The target is a bacterial addiction module antidote protein.

Target sequence: MKKTVTSRYDVAEHLRTPEEMAAYLEACMEEAEGDAAFIAKALGDIARARGMSQVARDAGVSRESLYKALSGERTPGFDTVLKVMAALGLKLHAEVVHIPNHAQAHKDNVEQKTEDAHDAGK

Starting minibinder sequence: SDLFEGLSPQSRKFLMFVASYIAERAGYTLEEVMSWPEEKQREFYRKYGPDAERLIRSMRKVFEEGVAYSSLPDEDKKQFRILVRALLNNQ

The predicted pose of the binder on its target:
């Protein structure tokens, strides 16, 4: 094909509505498995879609600080994350993880872990 | 008509990204794949097209049909998570 070839796509082009932003972030948070840098990069994608200068103003941080915090190259301070989420119109919600599911996963890990117990933080 | 005919510019850019992602997983750049003889390109798309179609379906459900991520079938959630990781890590 003679069409323009691109190896990269800026996801911000799909993040046009709050619903699209929320779906993206929700999927990224589930995929991240607790990786704070991954979540920071996802927030950065949303912030670019909204406008980095506008988000920085709304969050009360400098544009440079916002770029650094959301680059994924370092873990941002939690205060900064809260300010950015508020600026993006996002609300944190805590849910209790159901204990039977953790007990089920723990039992499976214990049987598999008999071979790896020495590395599992004894 | 070609695979991209009738698509918006945004949809074409996304499909090019998906094609690039699939090519890179197979060990090529999209540019390399596009430079191959037509028969070799068709064989490549036959082998990897189903993977691309699953990713594209998950994207359309969320970004075009407005389905909430939490409401997706499990397979579509899995494909959308693969997609967002690829989008986020596209260095």
């Amino acid at each position: 094909m003679k069409k323009t070839v691109t190896s990269r796509y800026d996801v911000a082009e799909h993040l046009r509505t709050p619903e699209e932003m929320a779906a993206y972030l929700e999927a990224c948070m589930e995929e991240a498995e607790g990786d704070a840098a991954f979540i920071a990069k996802a927030l950065g994608d949303i912030a670019r879609a909204r406008g980095m200068s506008q988000v920085a103003r709304d969050a009360g941080v400098s544009r440079e600080s916002l770029y650094k915090a959301l680059s994924g190259e370092r873990t941002p301070g939690f205060d900064t994350v809260l300010k950015v989420m508020a600026a993006l119109g996002l609300k944190l919600h805590a849910e209790v993880v159901h204990i039977p599911n953790h007990a089920q996963a723990h039992k499976d890990n214990v049987e598999q872990k008999t071979e790896d117990a020495h590395d599992a933080g004894k | 008509s070609d695979l991209f005919e009738g698509l918006s510019p945004q949809s074409r850019k996304f499909l090019m990204f998906v094609a690039s992602y699939i090519a890179e997983r197979a060990g090529y750049t999209l540019e390399e794949v596009m430079s191959w003889p037509e028969e070799k390109q068709r064989e490549f798309y036959r082998k990897y097209g189903p993977d691309a179609e699953r990713l594209i379906r998950s994207m359309r459900k969320v970004f075009e049909e407005g389905v909430a991520y939490s409401s997706l079938p499990d397979e579509d959630k899995k494909q959308f998570r693969i997609l967002v990781r690829a989008l986020l890590n596209n260095q």

All structures and changes in binding described here are computational predictions, not experimental observations.

## Mutant 1: Tyr69→Thr

With Tyr69→Thr, the binder is predicted to bind far worse than the starting design, which remains the current lead. Tyr69 reaches from a binder loop to lie against target Ala23, Glu26, Ala27 and Glu30, and hydrogen-bonds to Glu30. The mutant cannot be placed reliably on the target, but threonine is probably too short to cover that stretch of helix.

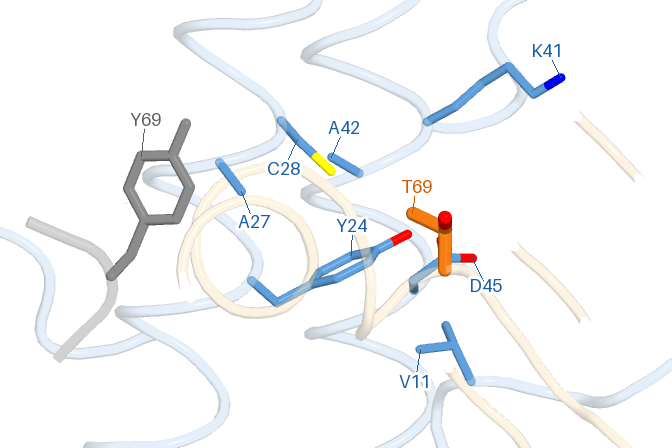
Tyr69→Thr overlaid on the lead's pose, with the old side chain gray, the new one orange and target residues, including Tyr24, Ala27 and Cys28, blue. The close-ups each come from a single predicted structure, whose polar contacts are dashed; only those that persist from model to model count as bonds in the text.

## Mutant 2: Phe80→Tyr

Phe80→Tyr makes the modelled interaction much weaker and is dropped. Phe80, in binder helix 5, rests on target Ala27. Tyrosine adds only a hydroxyl, so although its position is uncertain, a reasonable inference is that this spot lacks room or a partner for a polar group.

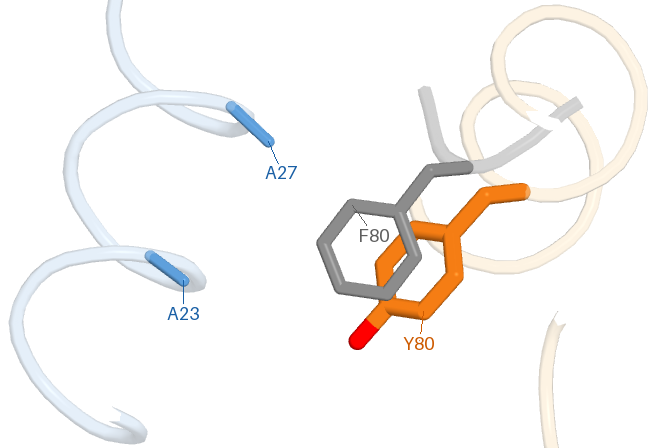
Phe80→Tyr overlaid on the lead's pose, beside target Ala23 and Ala27.

## Mutant 3: Val62→Met, Arg85→Phe

Pairing Val62→Met with Arg85→Phe sharply reduces predicted binding, and neither is kept. Val62, in binder helix 4, only grazes target Ala23, while Arg85 in helix 5 touches target Phe38 and forms a salt bridge with Glu31. No dependable complex emerges. A rigid, nonpolar ring may sit poorly beside that glutamate, though the larger residue at 62 could also be responsible.

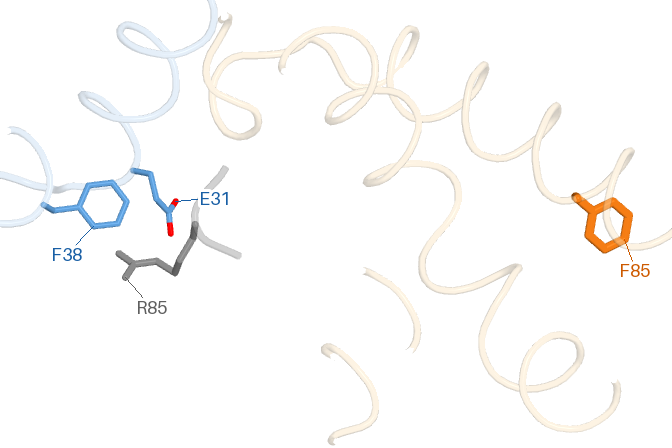
Arg85→Phe overlaid on the lead's pose, with target Glu31 and Phe38.

## Mutant 4: Lys13→Glu, Phe14→Gln, Phe80→Tyr

The combination of Lys13→Glu, Phe14→Gln and Phe80→Tyr underperforms in silico and is set aside. In the current lead, Lys13 and Phe14 of helix 1 both lie against target Tyr9. Their replacements offer that ring less nonpolar surface, but the new contacts are unresolved, and Phe80→Tyr is already harmful alone.

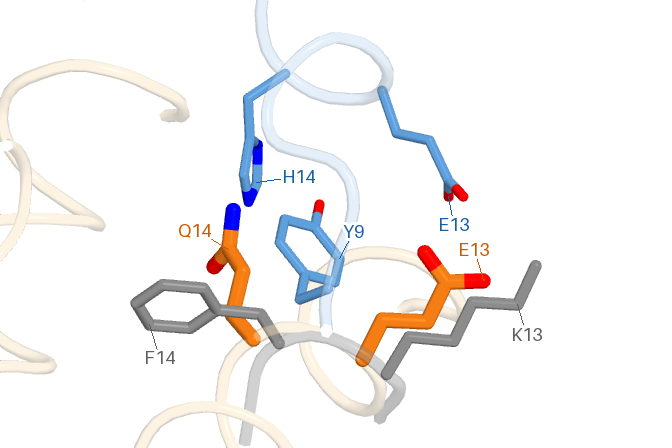
Lys13→Glu and Phe14→Gln overlaid on the lead's pose, near target Tyr9, Glu13 and His14.

## Mutant 5: Ser20→Glu, Met34→Glu, Asn89→Arg

A binder carrying Ser20→Glu, Met34→Glu and Asn89→Arg is predicted to bind worse, so the current lead stands. Its Ser20 (helix 1) meets target Ser7, its Asn89 (helix 5) brushes target Lys41, and its Met34 (helix 2) makes no consistent contact. With three new charges and no trustworthy placement, the cause is unclear.

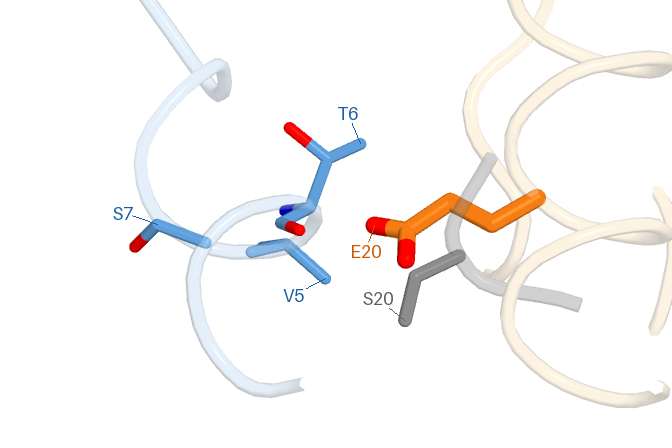
Ser20→Glu with target Val5, Thr6 and Ser7.

## Mutant 6: Lys13→Phe, Leu87→Ala, Leu88→Arg

Lys13→Phe, Leu87→Ala and Leu88→Arg together improve predicted binding, and this mutant becomes the current lead. Where Lys13 meets only target Tyr9, Phe13 also covers Val11 and His14. In binder helix 5, Ala87 gives up leucine's packing on target Tyr9 and scarcely reaches Val11. Arg88 lies against target Tyr24, Phe38 and Lys41 and hydrogen-bonds to the Phe38 backbone, though its positive charge sits near that of Lys41.

The binder also shifts. Its Met16, Phe80 and Gln91 gain contacts with target Tyr9, Ala23 and Asp45, respectively, while its Phe14, Phe63 and Asn90 lose theirs with Tyr9, His14 and Arg8. Broader aromatic packing at 13 is a plausible contributor, but no mutation is isolated.

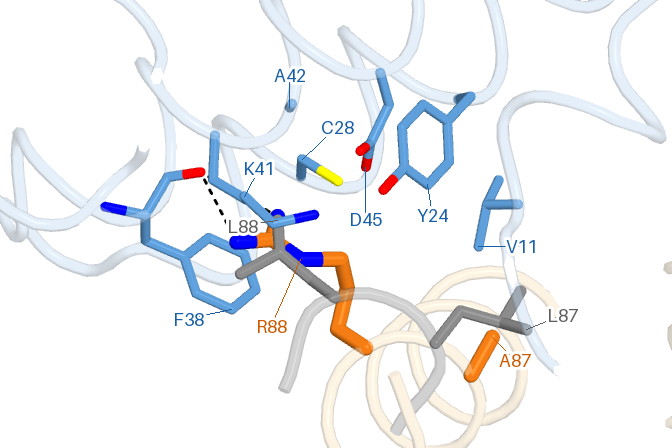
Leu88→Arg and Leu87→Ala among target residues including Val11, Tyr24, Phe38 and Lys41.

## Mutant 7: Phe13→Ile, Phe14→Ile, Arg88→Asp

The modelled interaction gets far weaker with Phe13→Ile, Phe14→Ile and Arg88→Asp, and all are discarded. Without a reliable structure, only the old contacts offer clues. Branched isoleucines may not reproduce the ring packing around target Tyr9, Val11 and His14. Aspartate might seem a good partner for target Lys41, but it lacks the long carbon chain that arginine can lay against Tyr24 and Phe38.

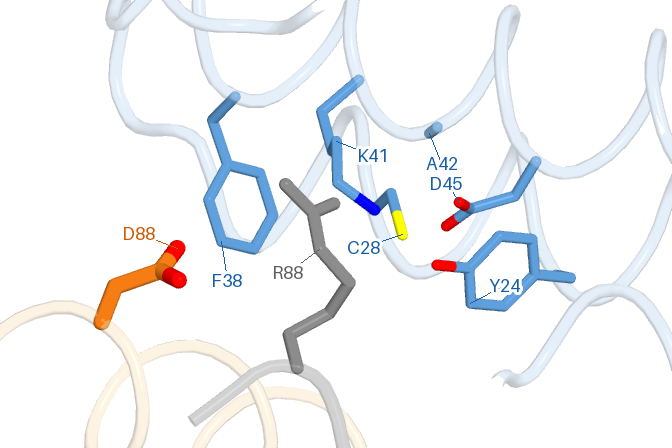
Arg88→Asp overlaid on the lead's pose, near target Tyr24, Phe38 and Lys41.

## Mutant 8: Gln10→Arg, Ser71→Glu

Introducing Gln10→Arg and Ser71→Glu greatly reduces predicted binding, leaving the current lead in place. Gln10, in binder helix 1, touches target His14 and hydrogen-bonds to Arg16, whereas the binder's loop residue Ser71 has no regular partner. The new arrangement is uncertain, but an arginine at 10 could repel target Arg16.

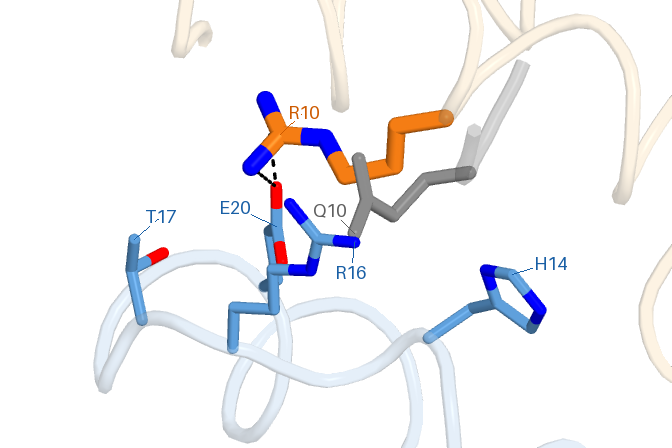
Gln10→Arg with target His14, Arg16, Thr17 and Glu20.

## Mutant 9: Gln10→His, Arg88→Leu

With Gln10→His and Arg88→Leu, the design underperforms in silico and is not kept. Binder His10 retains the hydrogen bond to target Arg16 and adds others to Glu20 and the His14 backbone. Binder Leu88 settles against target Tyr24, Phe38, Lys41 and Ala42, removing the close pair of positive charges. These contacts look favorable and do not explain the loss.

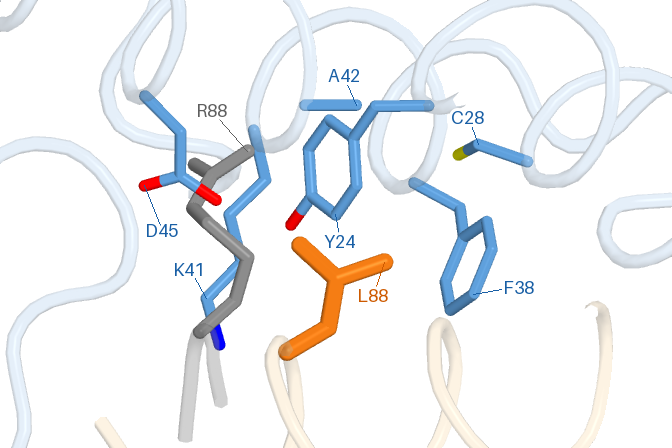
Arg88→Leu, with the earlier binder overlaid on the new pose, near target Tyr24, Phe38, Lys41 and Ala42.

## Mutant 10: Phe17→Met, Arg88→Leu

Combining Phe17→Met with Arg88→Leu gives a design that is predicted to bind better and takes over as the current lead. In binder helix 1, flexible Met17 keeps phenylalanine's contact with target Tyr9 and also reaches Val11. Leu88 nestles against target Cys28, Phe38, Lys41 and Ala42, and its backbone hydrogen-bonds to Lys41. Binder Ser20 and Ala87 pick up target Tyr9 and Tyr24, respectively, while Phe80 leaves target Ala23.

Leucine seems suited to this largely nonpolar patch. However, the same mutation appears in mutant 9, so the accompanying change evidently matters.

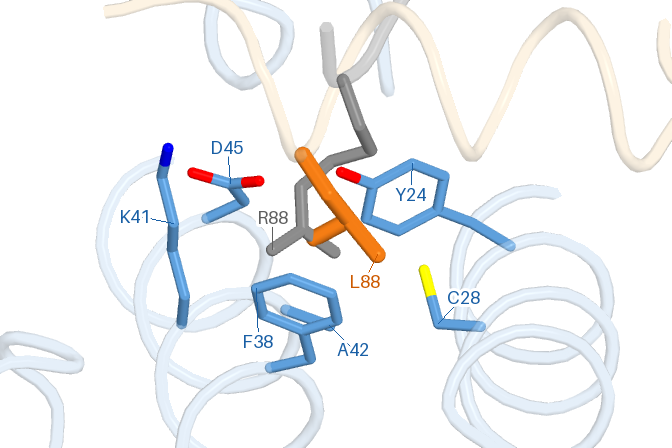
Arg88→Leu among target residues including Cys28, Phe38, Lys41 and Ala42.

## Mutant 11: Gln10→His, Arg85→Gln

Gln10→His plus Arg85→Gln weakens the modelled interaction severely, and both are rejected. In the current lead, Gln10 hydrogen-bonds to target Arg16, Glu20 and the His14 backbone, and Arg85 pairs with target Glu31. The mutant has no well-defined binding position. Histidine at 10 has now appeared in two losing designs, which suggests, without proving, that glutamine fits this polar site better.

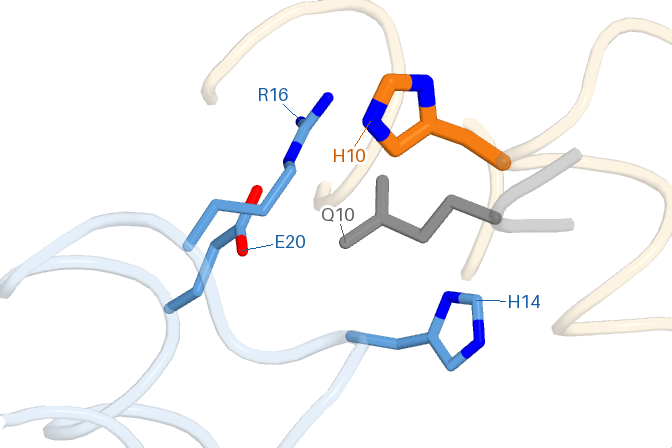
Gln10→His overlaid on the lead's pose, with target His14, Arg16 and Glu20.

## Mutant 12: Arg85→Met, Leu88→Gln

After Arg85→Met and Leu88→Gln, predicted binding is essentially unchanged, and the current lead is retained. Met85 still leans on target Glu31 but cannot form the salt bridge. Gln88 keeps target Phe38 and Lys41 while losing Cys28 and Ala42, and target Val11 exchanges binder Phe13 for Ala87. The salt bridge at 85 thus appears dispensable here, and both positions seem to tolerate a flexible, uncharged substitute.

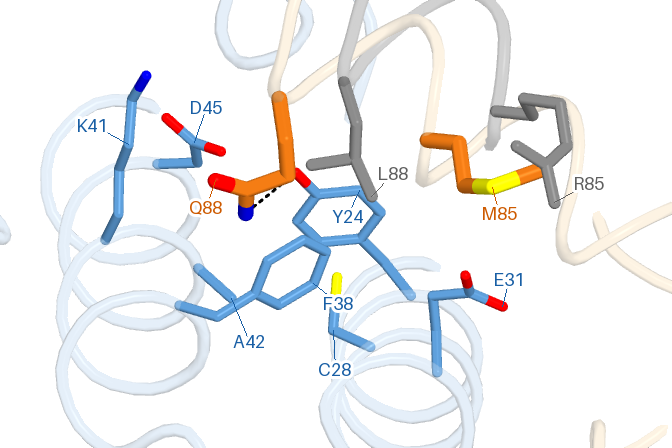
Leu88→Gln and Arg85→Met near target Cys28, Glu31, Phe38 and Lys41.

## Mutant 13: Phe13→Leu, Met17→Leu, Ala19→Asn

The helix 1 mutations Phe13→Leu, Met17→Leu and Ala19→Asn cut predicted binding steeply and go no further. Binder Phe13 spans target Tyr9, Asp10, Val11 and His14, Met17 shares Tyr9 and Val11, and Ala19 has no lasting contact. The mutant's own contacts cannot be assigned. Leucine may have an unsuitable shape despite being hydrophobic, or asparagine may destabilize the helix.

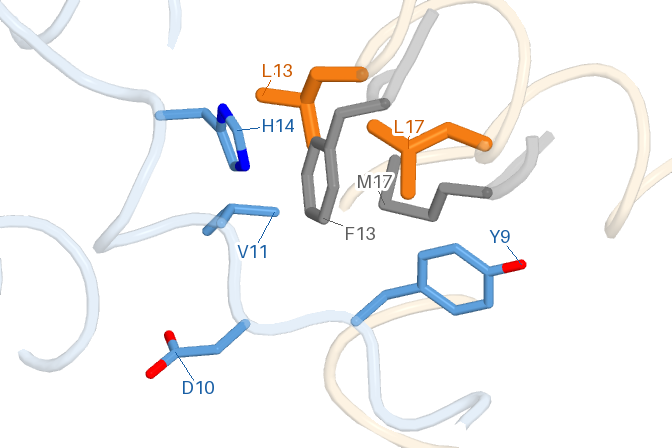
Phe13→Leu and Met17→Leu overlaid on the lead's pose, with target Tyr9, Asp10, Val11 and His14.

## Mutant 14: Phe14→Gln

With Phe14→Gln alone, the binder is predicted to bind much worse, so phenylalanine stays. In the current lead, this ring lies against target Val11 and His14. No convincing complex is found for the mutant, but the single change shows that position 14 matters, probably because a polar amide cannot replace the ring's hydrophobic packing.

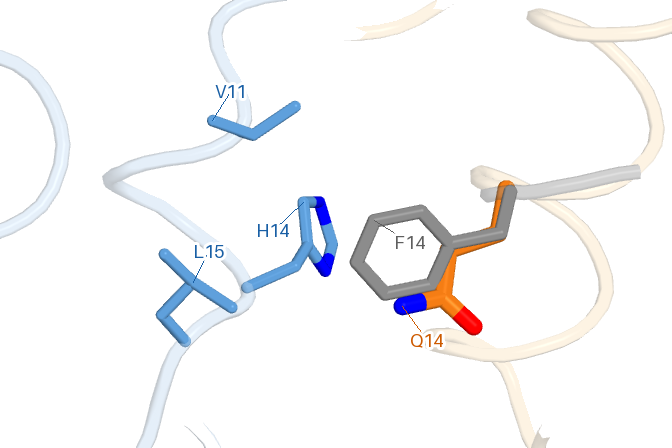
Phe14→Gln overlaid on the lead's pose, beside target Val11, His14 and Leu15.

## Mutant 15: Phe63→Asn, Tyr69→Lys, Leu88→Tyr

The mutant bearing Phe63→Asn, Tyr69→Lys and Leu88→Tyr underperforms badly in silico and is abandoned. It loses the helix 4 ring that rests on target Glu20 and the loop ring that lies between target Ala23 and Glu30. It also brings a bulkier residue to the patch around target Phe38. Its placement is unresolved and any of these could hurt, though mutant 1 already marks position 69 as sensitive.

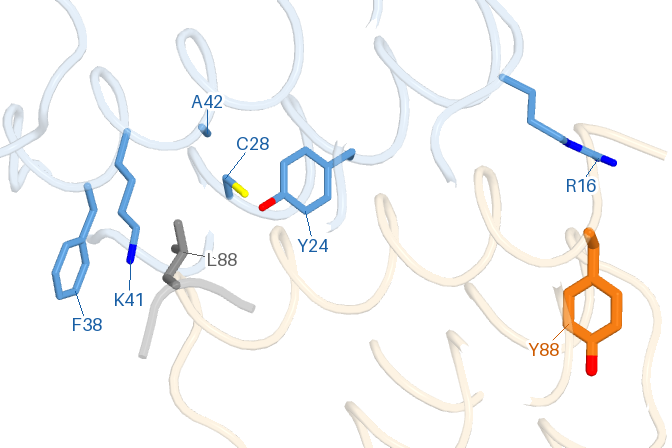
Leu88→Tyr overlaid on the lead's pose, near target Cys28, Phe38, Lys41 and Ala42.

## Mutant 16: Gln10→Ser, Phe14→Leu, Arg81→Asp

Gln10→Ser, Phe14→Leu and Arg81→Asp leave the modelled interaction far weaker, and none is carried forward. Arg81, in binder helix 5, forms salt bridges with target Glu30 and Glu31, which would be expected to repel aspartate. Serine may fall short of target Arg16 and Glu20, and leucine may cover Val11 and His14 less well. With no reliable structure, all three remain possible causes.

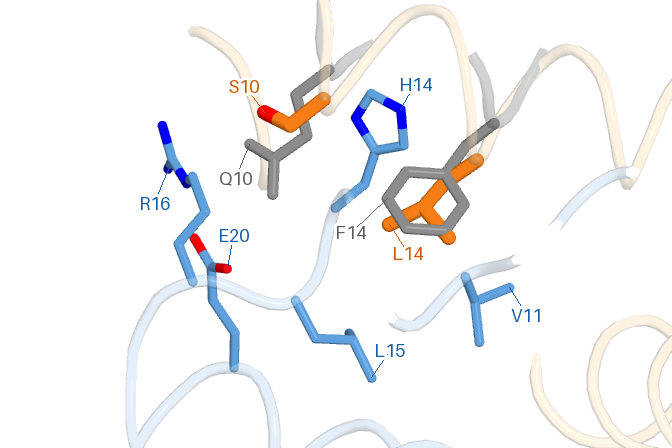
Gln10→Ser and Phe14→Leu overlaid on the lead's pose, near target Val11, His14, Arg16 and Glu20.

## Mutant 17: Met16→Leu, Ser20→Thr

A design with Met16→Leu and Ser20→Thr performs about the same in silico and does not replace the current lead. Both helix 1 positions still touch target Tyr9 and now hydrogen-bond to it, Leu16 through its backbone. Binder Arg85 gains a hydrogen bond to the target Glu31 backbone. Meanwhile, binder Gln10 and Met17 lose packing against target Arg16 and Val11, respectively, so gains and losses may cancel.

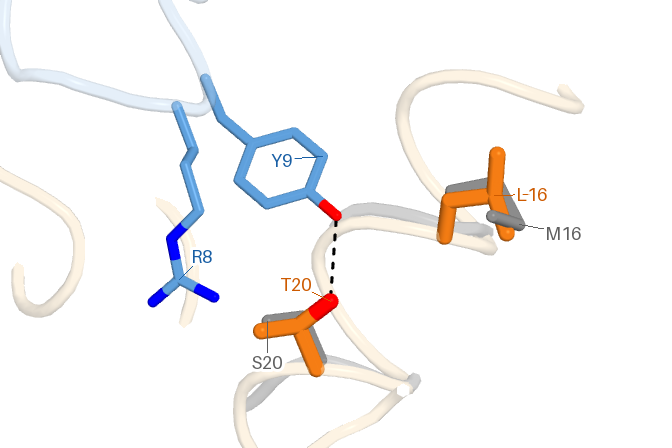
Ser20→Thr and Met16→Leu with target Arg8 and Tyr9.

## Mutant 18: Ser20→Tyr

The Ser20→Tyr mutant outperforms the current lead in silico and is adopted. Serine touches target Tyr9, whereas the larger tyrosine reaches Val5 and Thr6 in the target's N-terminal loop. Binder Phe80, Arg85 and Leu88 gain packing on target Ala23, Phe38 and Tyr24, respectively, while Met17 loses target Val11 and Ala87 loses target Tyr24. The improvement belongs to this one mutation, plausibly because its ring engages more of the loop.

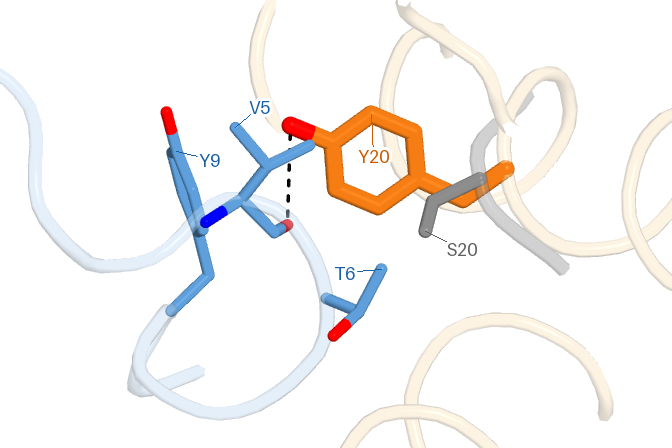
Ser20→Tyr with target Val5, Thr6 and Tyr9.

## What this target wants from a binder

Mutant 18 is the best design overall and is predicted to bind far better than the start. It carries Lys13→Phe, Phe17→Met, Ser20→Tyr and Leu87→Ala, with position 88 back at leucine.

Final sequence: SDLFEGLSPQSRFFLMMVAYYIAERAGYTLEEVMSWPEEKQREFYRKYGPDAERLIRSMRKVFEEGVAYSSLPDEDKKQFRILVRAALNNQ

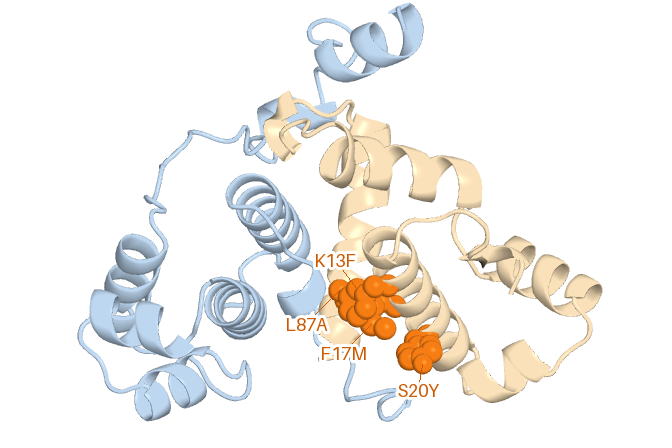
The final complex, with the target pale blue, the binder pale orange and side chains that differ from the start as orange spheres.

Along the target's N-terminal stretch, from Val5 to His14, the predictions favor aromatic and hydrophobic side chains on binder helix 1. Single mutations support Phe14 and Tyr20, while the evidence for Phe13 and Met17 comes from combinations. Nearby, neutral Gln10 is favored as a hydrogen-bond partner for both target Arg16 and Glu20.

On the target's helical surface, the favored binder has rings at Phe63, Tyr69 and Phe80, the last two covering the small target residues Ala23 and Ala27. Binder Val84, never varied, sits against target Tyr24, Ala27 and Cys28, and positive Arg81 complements target Glu30 and Glu31. Binder position 85 accepts long, flexible arginine or methionine. At 88, leucine fits the patch around target Phe38, with glutamine also tolerated.

The predictions argue most directly against threonine at binder position 69, tyrosine at 80 and glutamine at 14. Combined mutations also caution against replacing Gln10, placing acids at 81 or 88, or putting aromatic rings at 85 or 88. Extra hydrogen bonds alone do not reliably improve predicted binding.